The target was GRounDhog (Hedgehog-like family) from Caenorhabditis: MSRFLLLTVLVASVLAAYDDLPKPADPYQPPGTEPKTESTCPDPYKKIITQLRAELGKDVSSIKFTNQLGSRVQKAFGSAHEITMGPSEATLKTNFNGTICRHASTDGFHYIVYPTPGQYNINNAAVEEYFEKFAEFAALGKSANIADLPKDPRNV

The starting binder was a nanobody, numbered sequentially along its chain: QVQLQESGGGLVQPGGSLRLSCAASGRISSIASGSWFRQAPGKEREFVATAFWADDNPFYADSVQGRFTVSRDNAKNTVYLQMNSLKPEDTAVYYCAILIITSGGRVLEYWGQGTQVTVSS

Here is the predicted structure of the unmutated complex.
């Protein structure tokens, strides 16, 4: 069987499965006709990301930026959020059963943002300090003493 | 399940003021934010302002900064837009958008039907 014939069969099978999928909602809906039950990446999330990048600049570490972003979205929306940030779209496996916002920002980073299940608040300054200490601990590698593992302030 | 009632639009002369209201009713679990958008004829919808329920630090579009004030009343599930120093370029249909975050972590977005604001002499 030639590689060409295998490729054509795979494409046909994918197209047939695609035709059986639920059709997406009409992409155009006039404002005010029907409320949405779920949102993609709502504008306020994007604006918080853009504003924080303008405040902190490009040279801030990813750990500092994501912790400060966590503080800002928690303050704005009243509960903690999970955040992933990277230079390209990340593969994420999560069992979260709510809305997940995926956003390619004009700052050149890709974000995944969603409410933390249980809707509680976090001391993000303490978490940022923990991650910095953990990074120092991890840099010791096999020389690390496990008794010196930094304590996560989210654990009691 | 959530209904939005927008009000306060109308005809006003340049330099005048209007106050828009957007009241949410129905099965409201937890409002996260209330936003205003506007759409002039033949143009794309554009952002105007956002008020957050948990924070007193709103966002504004550059074109309305210093002239418009967004606020909310948490007890009434209502967001407001105070529009001062109105210009003909502010003429548009103004839409309210409410974000709700449910206990299950779903982020729901509801839109009003819009209220016309016309600024002309």

All structures and outcomes below were computed, and none was measured in an assay.

The first mutant combined Ser35→Asn in the binder's CDR1 with Ser103→Trp in CDR3. The serines had only grazed target Pro44 and Gln119, respectively. Together, the edits lowered predicted affinity. No reliable pose emerged; either larger side chain may have crowded the interface.

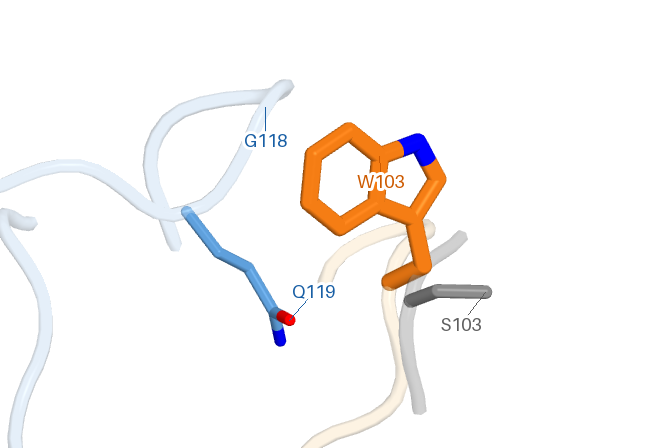
Ser103→Trp is overlaid on the earlier pose near target Gly118 and Gln119, with the old side chain gray, the new one orange and target residues blue. Throughout, dashed lines are the polar contacts of just the one model drawn; some don't hold up in repeat predictions, and the text doesn't count them.

Phe52→Tyr in CDR2 was paired with Ser103→His. Phe52 had packed against target Pro44, Ala76 and Phe77, while Ser103 had brushed Gln119. Under these edits, modelled binding was worse. The complex could not be placed confidently. A hydroxyl might suit that nonpolar patch poorly, although the histidine could equally have been responsible.

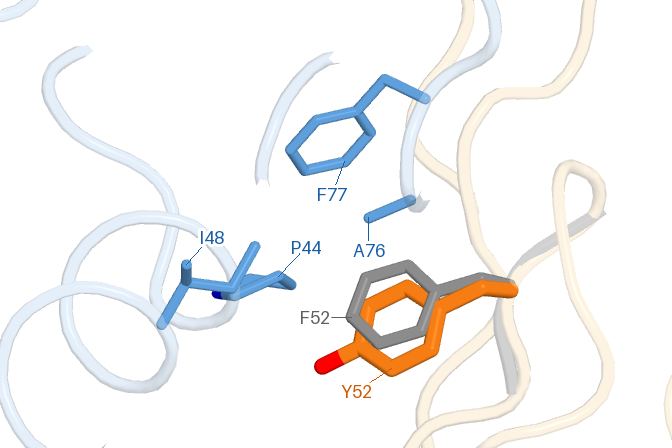
Phe52→Tyr is overlaid on the earlier pose beside target Pro44, Ile48, Ala76 and Phe77.

Ala32→Phe replaced a CDR1 methyl group that had rested on target Phe77. Introduced alone, it compromised predicted affinity. No dependable pose was found, and the likely reason was too little room for a second ring against the target helix.

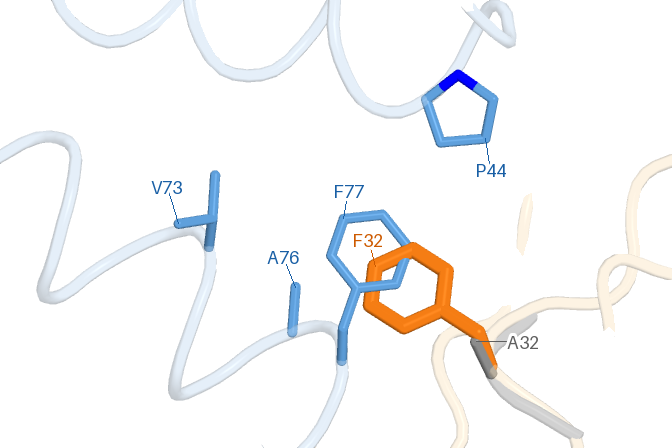
Ala32→Phe is overlaid on the earlier pose near target Pro44, Val73, Ala76 and Phe77.

The next mutant carried Trp53→Lys in CDR2 and Gly105→Leu in CDR3. Trp53 had made no consistent target contact, whereas Gly105 had shared a backbone-to-backbone hydrogen bond with target Thr99. The mutant's predicted grip was looser than before. Its placement was uncertain, so contacts offered no explanation; losing the tryptophan may have altered the shape of CDR2.

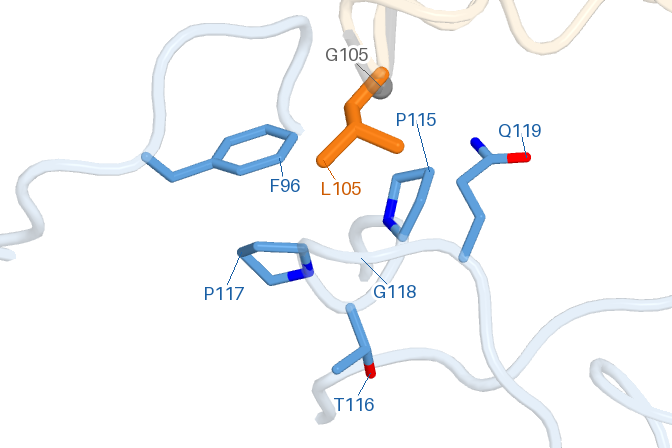
Gly105→Leu is shown near target Phe96 and the stretch from Pro115 to Gln119.

Gly105→Ile alone replaced the same glycine bonded to target Thr99. Versus the best design so far, still the starting nanobody, it was predicted to bind about equally well and was not kept. The pose shifted, Ile105 only skimmed target Phe96 and Asn97, and binder Thr102 lost its backbone hydrogen bond to Gln119. Binder Val107 gained packing on Phe96 and a backbone-to-backbone bond with Thr99, which plausibly offset the losses.

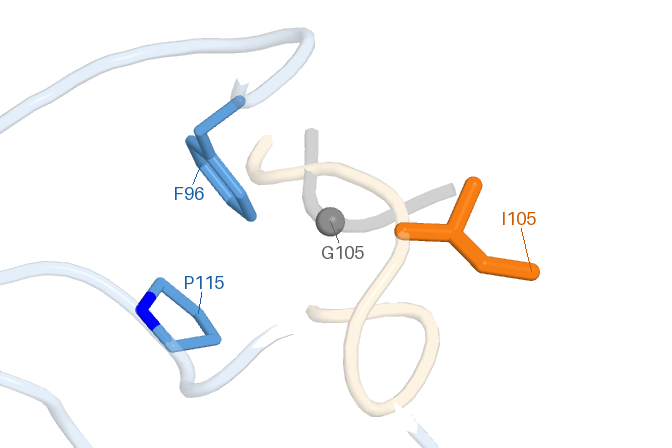
Gly105→Ile is shown with target Phe96 and Pro115.

Ala32→Asn and Phe52→Leu changed two binder residues that had both touched target Phe77, with Phe52 also covering Pro44 and Ala76. The pair reduced computed affinity. No trustworthy pose resulted. A polar amide at 32 or a shorter, branched chain at 52 may have fitted the nonpolar surface badly.

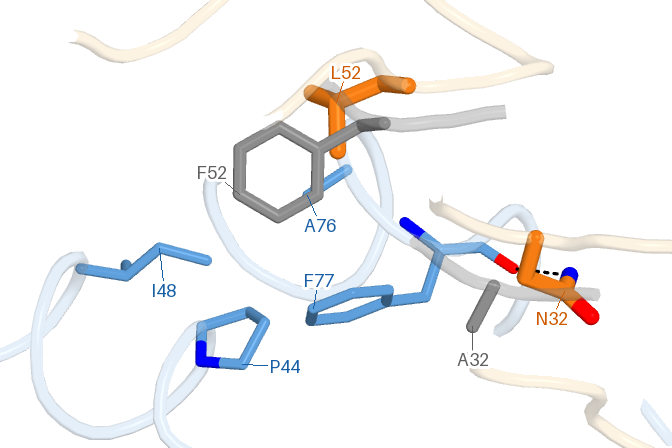
Phe52→Leu and Ala32→Asn are shown with target Pro44, Ile48, Ala76 and Phe77.

Phe52→Met alone replaced the ring lying against target Pro44, Ala76 and Phe77. Under this edit, predicted binding was better, and the mutant became the best design so far. Met52 kept all three partners. Binder Asp55 gained packing on target Ala76 and binder Asn57 a hydrogen bond to Gln51, while binder Phe37 and Leu99 lost contact with Asp43 and Pro42, respectively. The flexible, unbranched methionine probably let CDR2 settle more comfortably against the helices.

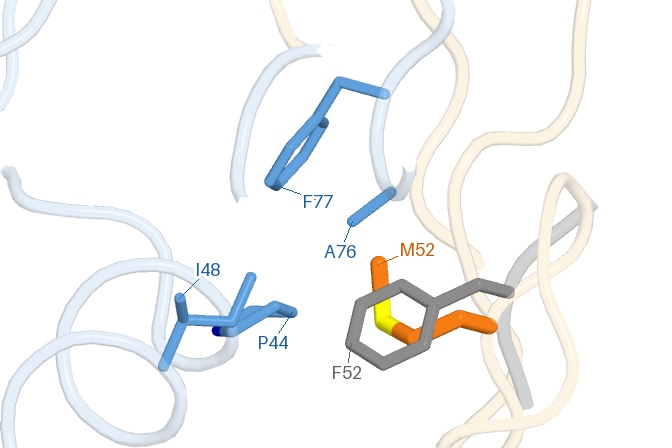
Phe52→Met is shown with target Pro44, Ile48, Ala76 and Phe77.

On the Met52 design, Ser33→Glu in CDR1 was combined with Val107→Thr in CDR3. Ser33 had lightly touched target Pro44; Val107 had packed on Pro42 and Thr99, with a backbone hydrogen bond to the latter. These edits severely compromised predicted affinity. The model gave no reliable pose. Both added polarity beside target prolines, and either may have carried a cost in shedding water.

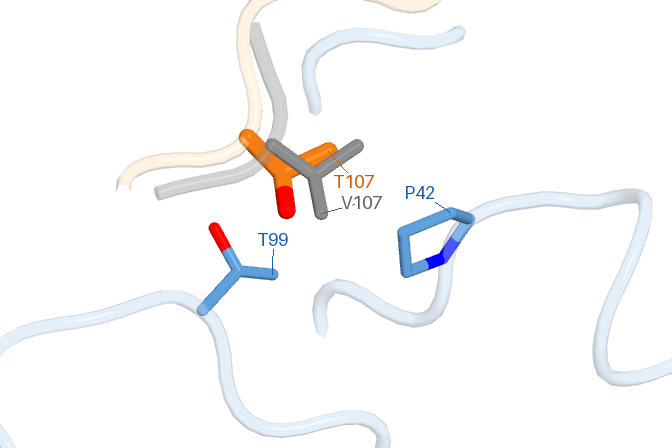
Val107→Thr is overlaid on the earlier pose beside target Pro42 and Thr99.

Val107→Ile added one carbon to the same valine, which had contacted target Pro42 and Thr99. This mutant's modelled grip was tighter, and it became the best design so far. Ile107 preserved the packing and the backbone bond and also reached target Tyr45. It apparently filled spare nonpolar space while retaining valine's branched shape.

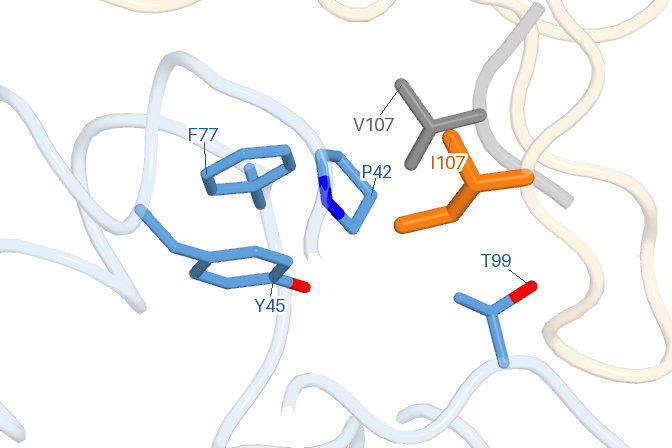
Val107→Ile is shown with target Pro42, Tyr45, Phe77 and Thr99.

Asp55→Lys and Gly105→His were then made on the design carrying Met52 and Ile107. Asp55 had lain against target Lys75 and Ala76, and Gly105 had bonded to the Thr99 backbone. Versus the best design so far, the mutant was predicted to bind far worse. Its pose was unresolved. Repulsion between the new lysine and target Lys75 was a plausible cause, though the histidine's effect could not be separated.

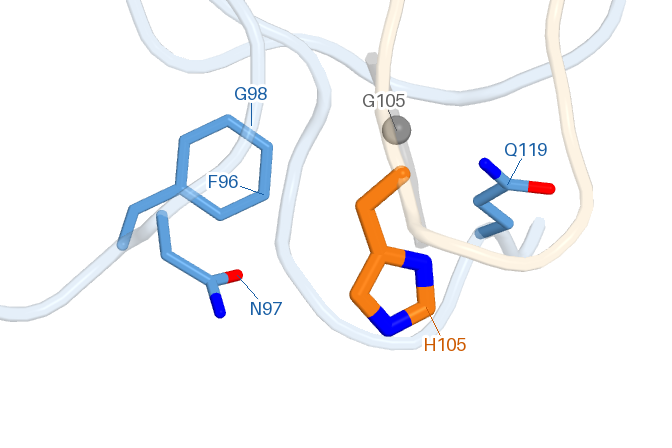
Gly105→His is overlaid on the earlier pose near target Phe96, Asn97, Gly98 and Gln119.

Gly104→Asn and Arg106→Thr altered two CDR3 residues with only marginal contacts, Gly104 with target Phe96, Asn97, Gly98 and Gln119, and Arg106 with Asn97, Gly98 and Thr99. The edits sharply lowered predicted affinity. No confident placement was obtained, and such faint contacts did not explain the loss. The loop may have needed the glycine's flexibility, or the arginine's charge near target Glu38.

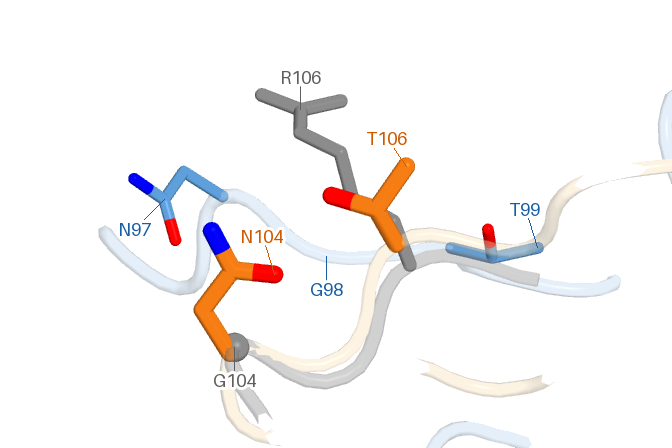
Gly104→Asn and Arg106→Thr are overlaid on the earlier pose beside target Asn97, Gly98 and Thr99.

Leu99→His and Ile107→Pro also fell in the binder's CDR3. Leu99 had packed on target Pro44, and Ile107 on Pro42, Tyr45 and Thr99, with a backbone bond to Thr99. Under these edits, computed binding was much worse. No credible pose remained. Proline lacks a backbone NH and may have disrupted the pairing with Thr99, while histidine would have brought polarity to a nonpolar contact.

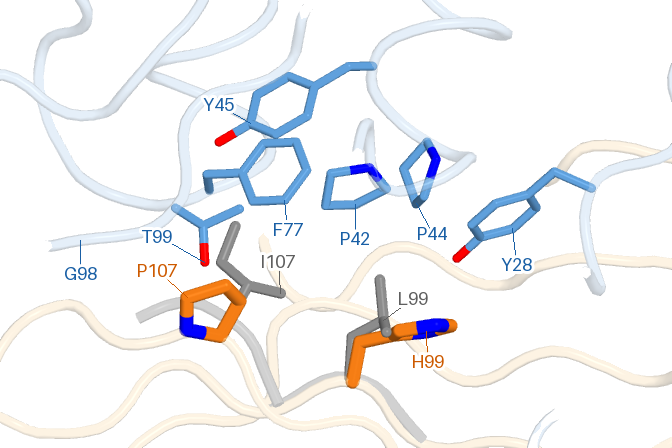
Ile107→Pro and Leu99→His are overlaid on the earlier pose near target Pro42, Pro44, Tyr45, Phe77 and Thr99.

Ser30→Arg in CDR1 was paired with Tyr110→Trp in CDR3. Neither old residue had held a stable target contact in the best design so far. The pair improved predicted affinity, and both edits were carried forward. In a shifted pose, Arg30 hydrogen-bonded to target Gln119 and the Phe77 backbone, Trp110 packed on target Thr33 and Glu34, and binder Arg106 regained a salt bridge with Glu38 seen in the starting design. The larger side chains probably extended the interface, but neither could be credited alone.

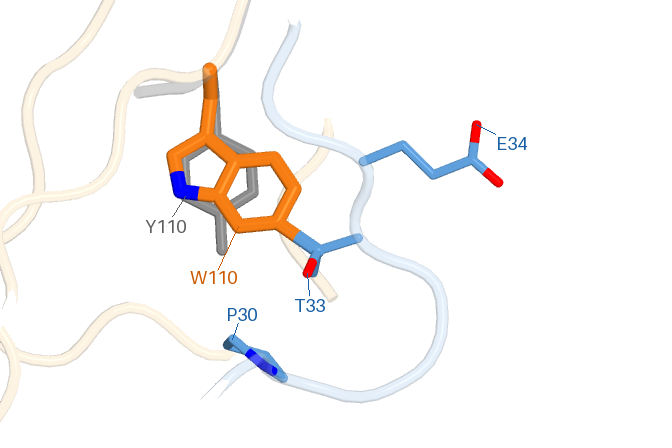
Tyr110→Trp is shown with target Pro30, Thr33 and Glu34, with the old binder overlaid on the new pose.

On that design, Asn57→Ser in CDR2 was combined with Leu108→Tyr in CDR3. Asn57 had hydrogen-bonded to target Gln51, and Leu108 had lacked a persistent partner. The mutant's predicted grip was about as tight as before, and it was not retained. The pose moved, and Ser57 lost the bond, only brushing target Ala76. Tyr108 packed on target Pro35 and Thr37, binder Ala54 met Phe77, and binder Arg106 formed hydrogen bonds with Asn97. Gains and losses seemed to cancel.

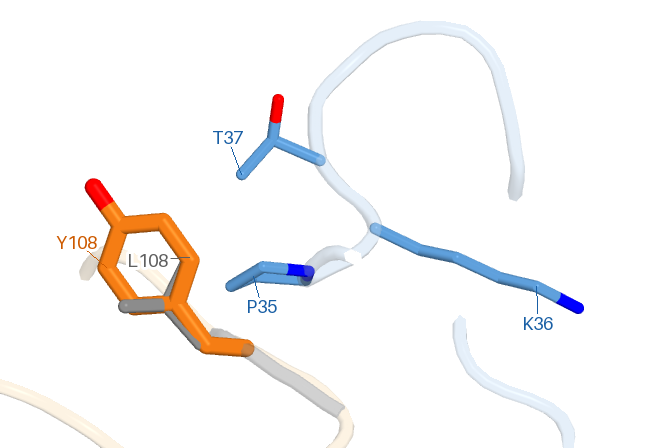
Leu108→Tyr is shown with target Pro35, Lys36 and Thr37, with the old binder overlaid on the new pose.

Ser103→Asp changed a binder residue whose backbone had by then come to hydrogen-bond with target Gln119. Versus the best design so far, it was predicted to bind about equally well and was not adopted. Asp103 kept the bond, which presumably did not depend on the serine side chain.

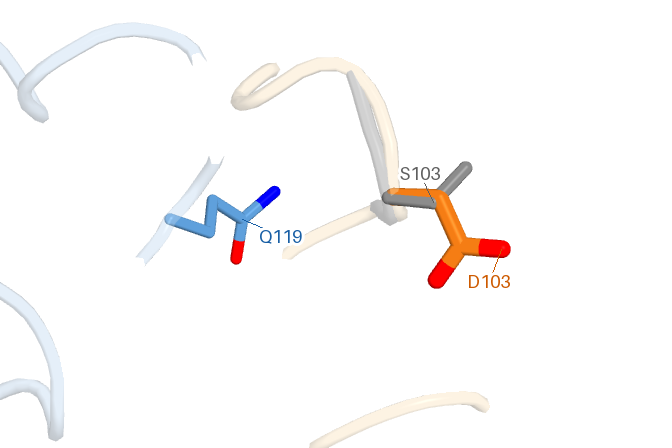
Ser103→Asp is shown with target Gln119, with the old binder overlaid on the new pose.

The best design overall carried Ser30→Arg, Phe52→Met, Val107→Ile and Tyr110→Trp. It was predicted to bind far better than the starting nanobody, with moderate confidence in the modelled interface.

Its sequence was: QVQLQESGGGLVQPGGSLRLSCAASGRISRIASGSWFRQAPGKEREFVATAMWADDNPFYADSVQGRFTVSRDNAKNTVYLQMNSLKPEDTAVYYCAILIITSGGRILEWWGQGTQVTVSS

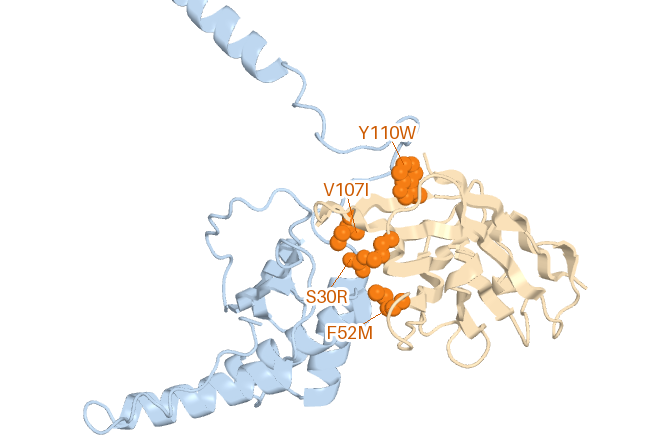
The final complex is shown with the target pale blue, the binder pale orange and the side chains that differ from the start as orange spheres.

For this target, the predictions favored close nonpolar packing on the helical patch around Pro44, Ala76 and Phe77. The binder supplied it through a small Ala32, a flexible Met52 and Leu99, with Phe47 and Phe59 against target Lys47 and Phe59 also covering Ile48 and Gln51. Isoleucine was preferred at binder position 107, spanning target Pro42, Tyr45 and Thr99. Methionine at 52 and isoleucine at 107 were the only gains shown by single edits.

Around this core, the favored design used CDR3 backbone hydrogen bonds, from positions 105 and 107 to target Thr99 and from 102 and 103 to Gln119. It placed arginines at 30 and 106 toward target Gln119 and Glu38, an acidic residue at 55 beside Lys75, and a broad aromatic ring at 110 on Thr33 and Glu34.

The predictions argued most directly against a bulky ring at binder position 32. Paired edits, which left the cause uncertain, also cautioned against polar groups facing the nonpolar core, proline at 107, positive charge near target Lys75, rings at 103, and replacing Gly104 and Arg106 together.